The target is a DUF934 domain-containing protein from Gammaproteobacteria.

Target sequence: MPKLLKAGSFTIDAWRRLDADAARIADGDALLFPLPVWLARRDALLARDSSHTGIWLNGDEEPEQIAADIHRFGCIAVNFPTFMDGRGFSCGRLLRERYGFRGELRAVGDIFVDQLHFLRRCGFDAFELPDDTSLDTARNCLDAFSVHYQAACDPA

Starting minibinder sequence: MSIFEIDVNDPDFFEKVLDIMASLVDEFLDKIEKNIEKYDNVDMYAVYTFLNIFLEVRRIKKKGDKEYGKELLEIAKEIYPKVKEKLR

The predicted pose of the binder on its target:
Amino acid sequence: MPKLLKAGSFTIDAWRRLDADAARIADGDALLFPLPVWLARRDALLARDSSHTGIWLNGDEEPEQIAADIHRFGCIAVNFPTFMDGRGFSCGRLLRERYGFRGELRAVGDIFVDQLHFLRRCGFDAFELPDDTSLDTARNCLDAFSVHYQAACDPA
Amino acid sequence: MSIFEIDVNDPDFFEKVLDIMASLVDEFLDKIEKNIEKYDNVDMYAVYTFLNIFLEVRRIKKKGDKEYGKELLEIAKEIYPKVKEKLR
């Protein structure tokens, strides 16, 4: 079970990704809509409160497609299908800087603690990390960049 | 020293790769952050992929897996010209 790092601590995750083929959408749940689901069902979802409305973007999906709705979302999760895929970093930067997203910007998928500093520089403020992640390690990685420091394994 | 000049058989291979790539990564990200409008419509895939290669080399340094490290360096060399082109 992955851990959600947010505001410097592991927190309870209120958001759930809706499966792409889900037949029903629960009004009371805080849901991350995959982009195709949002685009297909947008008109039916406009009445939802922002605290319950979010987007799940795959790393190859363009954030411009939700730009007109950017203020409707309480959370945007960006998926990193592999750790080497840099598109999620660019996606996060655009969401913050170009489209002005001010809610929770979450990095999910194949991410690791060594990326946290740079993810934060791109505008991410929430991170789904492996269950065995140490809070001290995660905090150190968020705040520090060093060639000599390998936070995932050892401090030095 | 350039990433193209690193001797893959150097006993200090990982340290040299990491020193050079860390400087490049910091330079590239700083340039993007200071020139957001210039790069607003530019696909930065290559830049962030280069960053992630650096981070993977750093992650595996402790294991001393030189064969994988050499492979990562070759990928970094391939993508570096694309990074330079995107950041012109």

Every structure and outcome described here is a computational prediction, and none rests on a measurement.

## Position 59

The first variant puts glutamate in place of Arg59 in the binder, and it ranks lower than the starting design. The arginine, on helix 3, rests against the target's Phe112; with glutamate, the binder cannot be placed reliably on the target. A shorter, negative side chain may cover the ring less well and be repelled by the target's nearby Asp114. The starting sequence remains the working design.

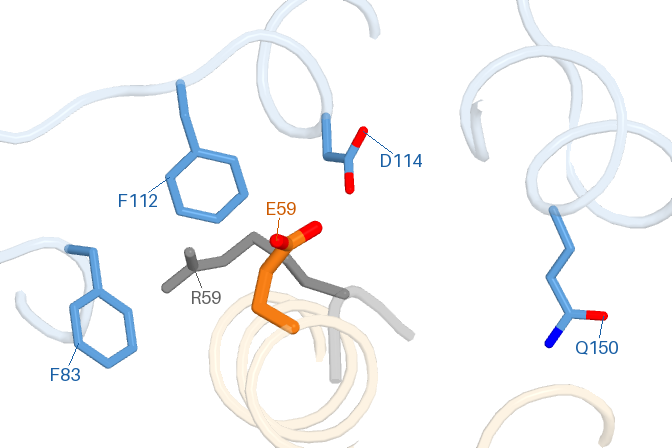
Glutamate (orange) in place of the binder's Arg59 (gray), with target residues Phe83, Phe112, Asp114 and Gln150 in blue. These views use one predicted model apiece and draw its polar contacts as dashes; the discussion ignores those that don't recur across predictions.

## Position 29

With asparagine in place of Leu29, predicted affinity decreases. The leucine extends from binder helix 1 to the target's Phe118, whereas the variant has no well-defined binding mode. A polar amide is probably a poor partner for this aromatic surface, and leucine is retained.

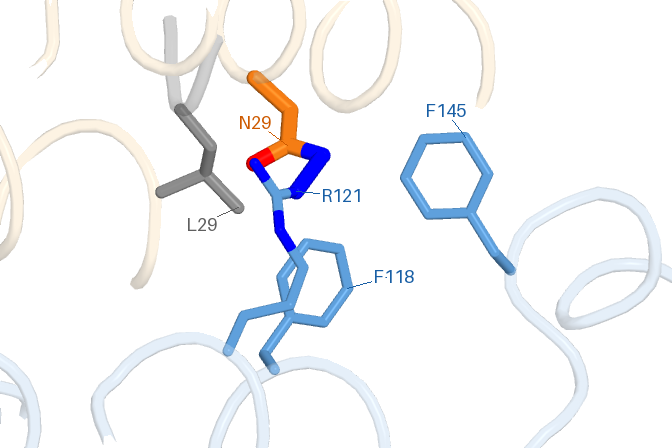
Asparagine in place of Leu29, with target residues Phe118, Arg121 and Phe145.

## Position 44

Aspartate in place of Met44, in a binder loop, ranks far higher. The methionine only grazes the target's Ser90, but the aspartate forms a salt bridge with the target's Arg93. Elsewhere, the binder's Asn52 gains a hydrogen bond to the backbone of target Met84. The likely explanation is that an underused hydrophobic side chain gives way to a complementary charge, which may also help seat helix 3. This variant becomes the working design.

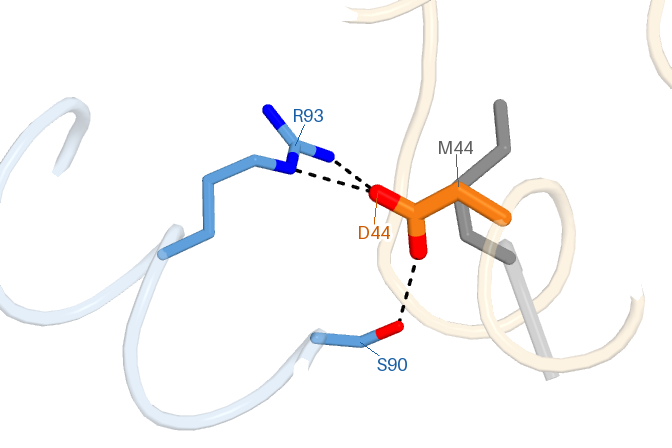
Aspartate in place of Met44, with target residues Ser90 and Arg93.

## Positions 22 and 56

This variant combines phenylalanine in place of Ala22 with tyrosine in place of Glu56, and predicted affinity decreases sharply. In the working design, Ala22 on helix 1 sits against the target's Val147 and His148, and Glu56 on helix 3 against the target's Phe83. No dependable complex emerges with the aromatic replacements. Either ring could crowd an already occupied space, but their effects cannot be separated, and neither is kept.

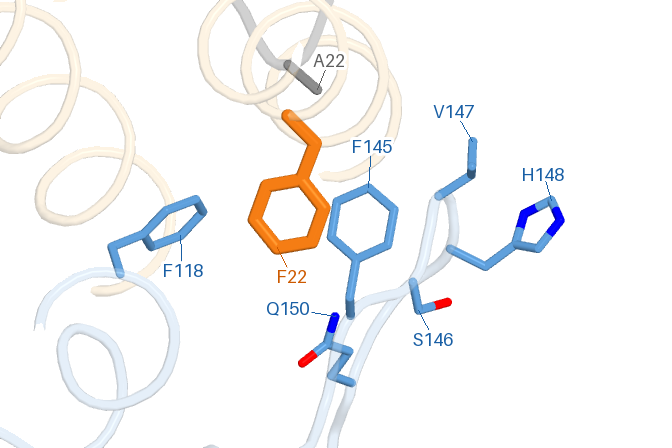
Phenylalanine in place of Ala22, with target residues including Phe118, Val147 and His148.

## Position 48

Leucine in place of Tyr48 ranks far lower than the working design. From binder helix 3, the tyrosine lies across the target's Gly86, Phe89 and Cys122, and without it the binder's placement becomes uncertain. Leucine offers neither the flat ring nor the hydroxyl, so hydrophobicity alone appears insufficient here.

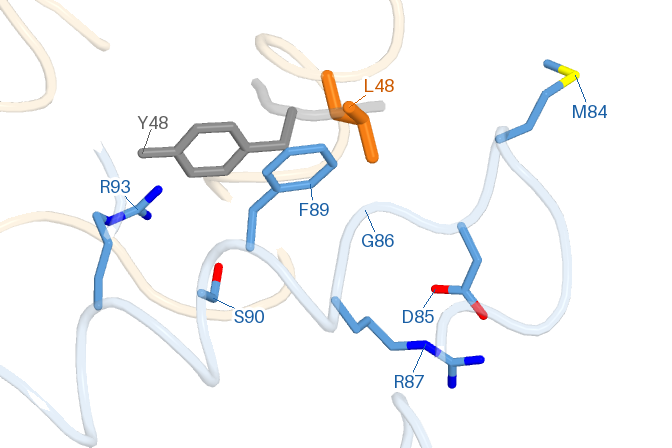
Leucine in place of Tyr48, with target residues including Gly86, Phe89, Ser90 and Arg93.

## Position 48 again

Predicted affinity also decreases greatly with phenylalanine in place of Tyr48. The ring still meets the target's Gly86, Phe89 and Cys122, but the surrounding interface shifts. Binder Ile36 loses contact with target Arg93, and the backbone hydrogen bond from binder Tyr45 to target Ser90 disappears. Meanwhile, binder Arg58 gains a hydrogen bond to the backbone of target Ser146, and binder Ile75 reaches target Met84.

Both substitutions at this position remove the hydroxyl, which suggests that it helps set the binder's orientation, although the contacts reveal no specific partner for it. Tyrosine stays.

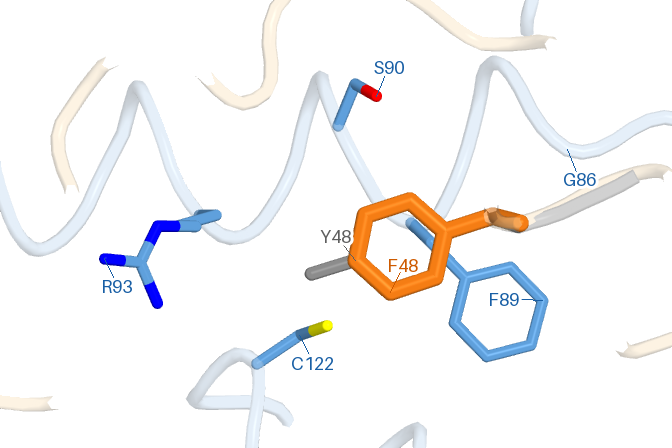
Phenylalanine in place of Tyr48, with target residues Gly86, Phe89, Ser90, Arg93 and Cys122.

## Position 53

A variant with phenylalanine in place of Ile53 ranks far lower. The isoleucine, on helix 3, makes a hydrophobic contact with the target's Met84, while the variant yields no trustworthy arrangement of the two chains. Since both side chains are nonpolar, the difficulty is presumably the size or shape of the ring.

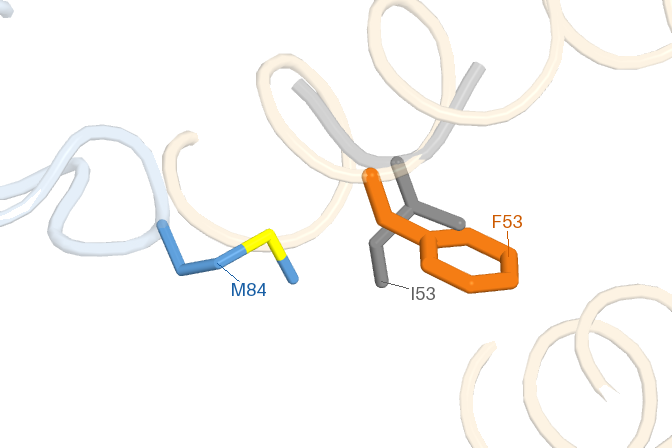
Phenylalanine in place of Ile53, with target residue Met84.

## Position 55

Tyrosine in place of Leu55 causes a large decrease in predicted affinity. This helix 3 leucine nestles among the target's Phe112, Asp114, Gln115 and Phe118. The tyrosine variant has no clear docked position, plausibly because so enclosed a site cannot accommodate a longer, rigid side chain with a polar tip.

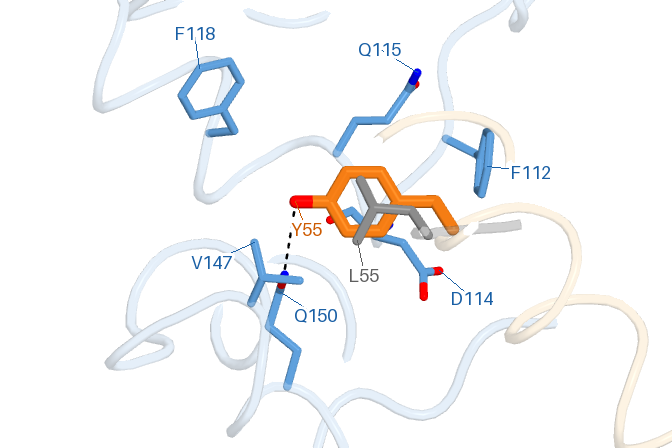
Tyrosine in place of Leu55, with target residues including Phe112, Asp114, Gln115 and Phe118.

## Position 58

With leucine in place of Arg58 on helix 3, the design ranks lower. The arginine donates a hydrogen bond to the backbone of target Val147 and lies along target Gln150. Leucine instead touches the target's Phe145, Gln150 and Ala151. The binder's Phe54 and Leu55 also reach Phe145, while its Ile36 separates from target Arg93. The added nonpolar contact apparently does not compensate for what is lost, and arginine is retained.

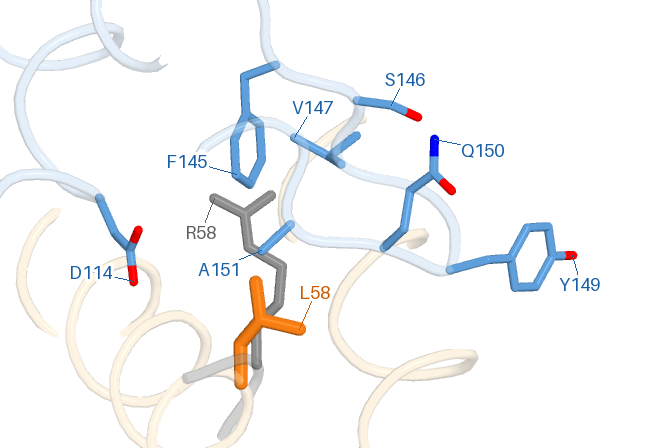
Leucine in place of Arg58, with target residues including Phe145, Val147, Gln150 and Ala151.

## Position 29 again

Isoleucine in place of Leu29 leaves predicted affinity essentially unchanged. Where leucine rests on the target's Phe118, isoleucine makes only marginal contact with that residue and target Arg121. Taken with the asparagine variant, this suggests that hydrophobic character matters more here than an exact fit. The working design keeps leucine.

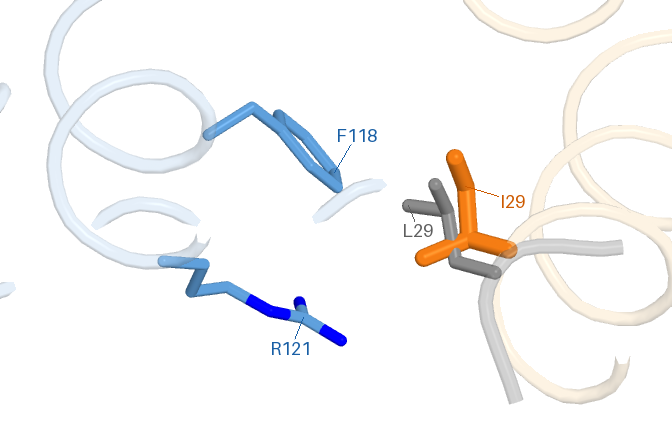
Isoleucine in place of Leu29, with target residues Phe118 and Arg121.

## Position 49

Alanine in place of Thr49 ranks far lower. The threonine, on helix 3, forms a hydrogen bond to the backbone of the target's Gly86, and the alanine variant cannot be positioned with any certainty. Alanine removes both the hydroxyl and some bulk, so either loss could be responsible.

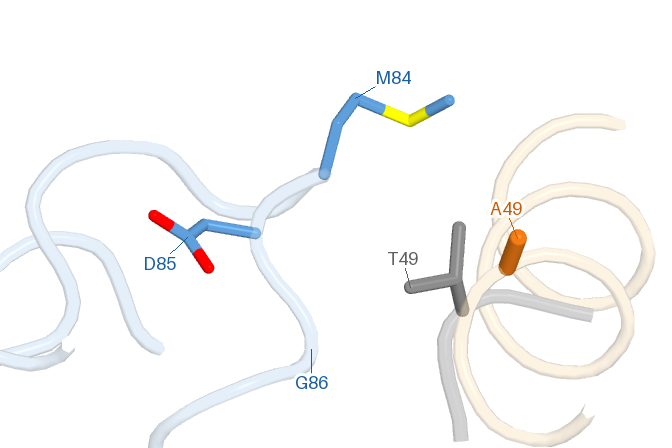
Alanine in place of Thr49, with target residues Met84, Asp85 and Gly86.

## Position 49 again

With valine in place of Thr49, predicted affinity again decreases steeply, and the modelled complex is likewise unreliable. Valine closely matches threonine in size and branching, but its side chain cannot form the hydrogen bond to target Gly86. The two variants together point to the hydroxyl as the important feature, and threonine stays.

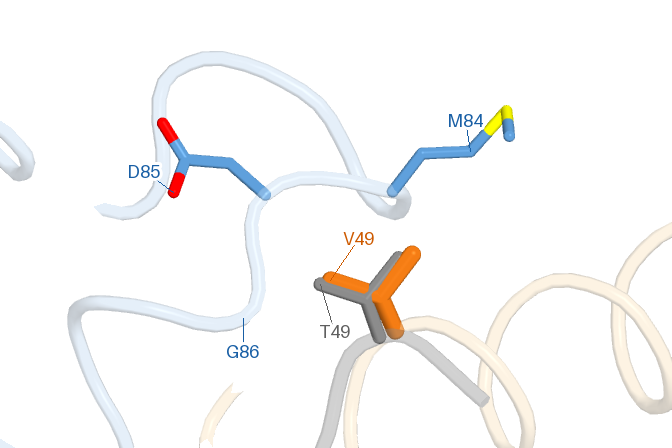
Valine in place of Thr49, with target residues Met84, Asp85 and Gly86.

## Position 75

Phenylalanine in place of Ile75, on helix 4, increases predicted affinity. The isoleucine has no consistent contact with the target, whereas the longer phenylalanine reaches target Met84. Binder Glu56 now meets that methionine too, and binder Lys62 gains contact with target Ala156. Aromatic rings pair well with the polarizable sulfur of methionine, and fuller burial of Met84 probably accounts for the gain. The substitution joins Asp44 in the working design.

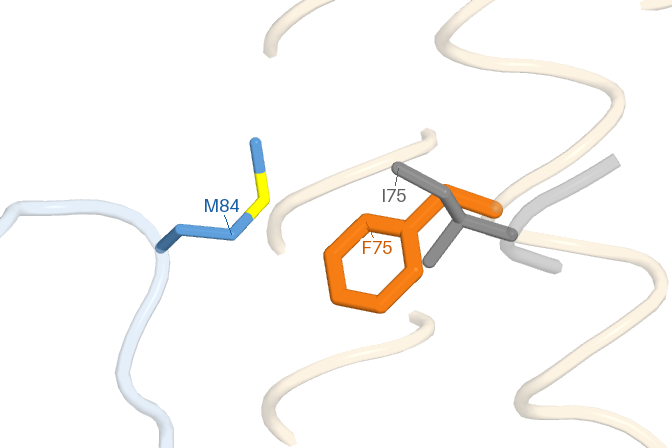
Phenylalanine in place of Ile75, with target residue Met84.

## Position 72

A variant carrying methionine in place of Leu72 ranks about the same as the working design. From helix 4, either side chain merely brushes the target's Met84. Binder Leu29 gains contact with target Arg121, and binder Arg59 forms a salt bridge with target Asp114, but the binder's Leu55 and Lys62 part from the target's Phe112 and Ala156, respectively. These changes may simply cancel, and the substitution is not adopted.

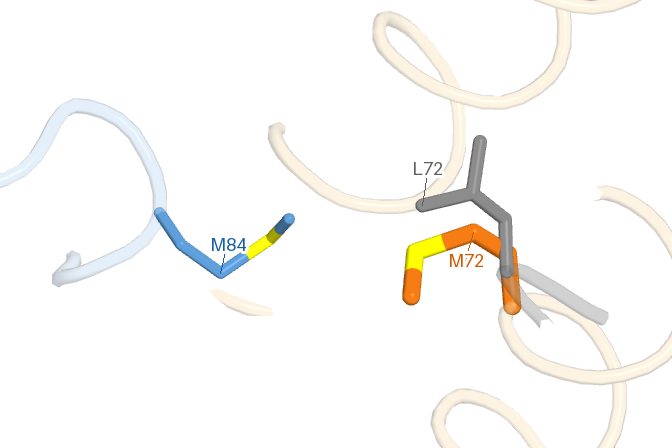
Methionine in place of Leu72, with target residue Met84.

## Position 39

Lysine in place of Tyr39, on helix 2, ranks far lower. The tyrosine only skims the target's Arg93, while the lysine lies against target Glu97. The binder's Ala22, Ile36 and Leu55 lose their respective contacts with the target's His148, Glu97 and Phe118. In exchange, binder Asn52 meets target Phe83, Leu55 meets target Phe145, and binder Arg58 forms a hydrogen bond to the backbone of target Ser146.

Such widespread changes suggest a shift of the whole binder. Tyr39 may support the binder's own structure, though its direct contact does not explain so large an effect.

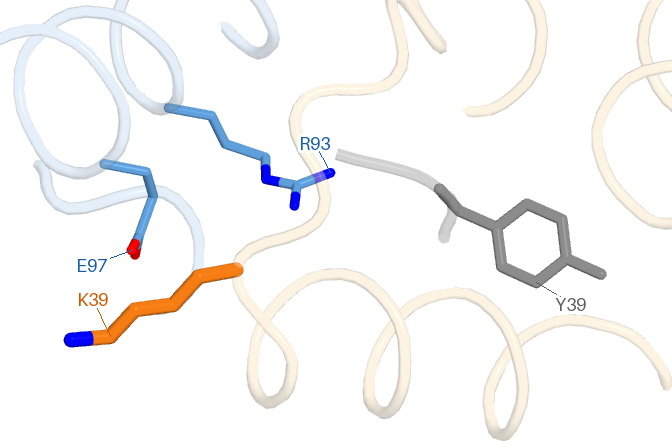
Lysine in place of Tyr39, with the old binder laid onto the new pose and target residues Arg93 and Glu97 shown.

## Positions 40 and 46

With lysine in place of Asp40 and leucine in place of Ala46, the design ranks higher. Asp40, on helix 2, forms a salt bridge with target Arg93 and touches target Leu94; the lysine has only glancing contact with the target's Leu94, Glu97 and Arg98. Position 46, on helix 3, makes no persistent target contact in either form. Binder Leu29 gains contact with target Arg121, and binder Lys62 loses target Ala156.

These contacts do not readily explain the improvement. Lysine might suit the nearby charge of Glu97, or leucine might stabilize the binder internally, but neither is tested alone. Both enter the working design.

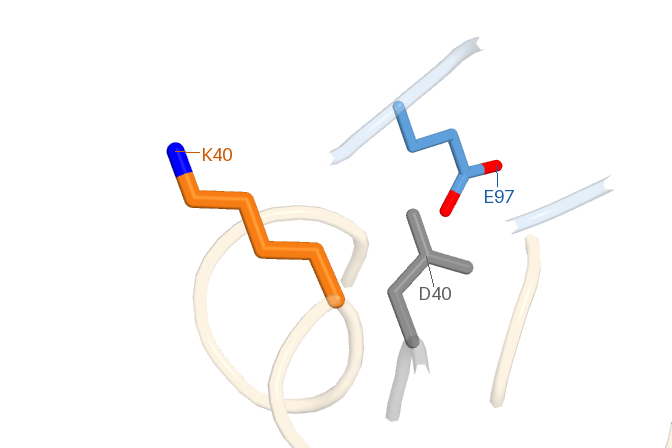
Lysine in place of Asp40, with the old binder laid onto the new pose and target residue Glu97 shown.

## Position 56

Leucine in place of Glu56 strongly decreases predicted affinity. The glutamate on helix 3 lies against the target's Phe83 and Met84, whereas leucine keeps only Phe83. The hydrogen bond from binder Asn52 to the Met84 backbone is also lost. Although these target side chains are hydrophobic, the longer, more flexible glutamate seems to fit their loop better than branched leucine, and it is retained.

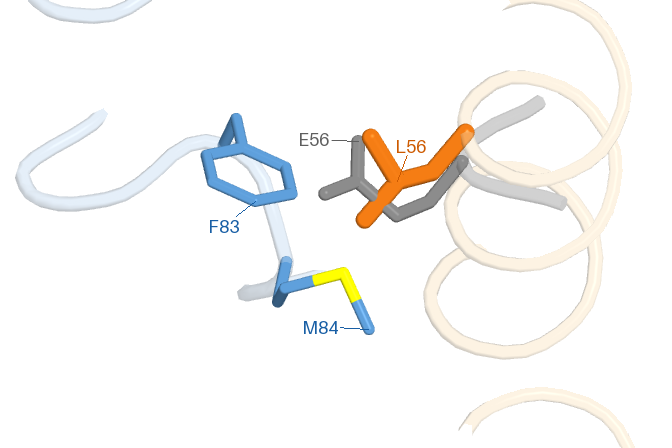
Leucine in place of Glu56, with target residues Phe83 and Met84.

## The resulting design

The best design overall carries aspartate in place of Met44, phenylalanine in place of Ile75, lysine in place of Asp40 and leucine in place of Ala46. It ranks far higher than the starting design, and its interface is predicted with confidence.

Final sequence: MSIFEIDVNDPDFFEKVLDIMASLVDEFLDKIEKNIEKYKNVDDYLVYTFLNIFLEVRRIKKKGDKEYGKELLEFAKEIYPKVKEKLR

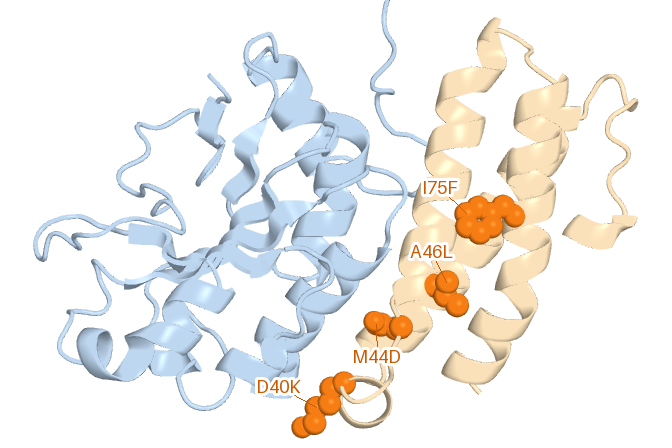
The whole final complex, with the target in pale blue, the binder in pale orange and the side chains that differ from the start as orange spheres.

## What the predictions favor

Binder helix 3 carries most of the modelled interface. The predictions favor tyrosine at 48, against the target's Gly86 and Phe89, and medium-sized aliphatic side chains at 53 and 55, against its Met84 and Phe118, respectively. They also favor hydrogen bonds to the target backbone, from Thr49 to Gly86 and from Arg58 to Val147. Binder Asn52, though never varied, appears to serve similarly at target Phe83 and Met84. Glutamate is preferred at 56, and arginine at 59, beside the target's Phe112 and Asp114.

Around this helix, the favored binder has a hydrophobic residue at 29 near target Phe118, an aspartate at 44 paired with target Arg93, and a phenylalanine at 75 reaching target Met84. It keeps Tyr39, and its Lys40 and Leu46 are supported only as a pair.

The predictions argue against aromatic bulk at the already fitted positions 53 and 55, removal of the hydroxyls at 48 and 49, charge reversal at 59, and leucine in place of the long polar side chains at 56 and 58. They favor preserving these central residues while adding complementary contacts from positions that previously had little to do with the target.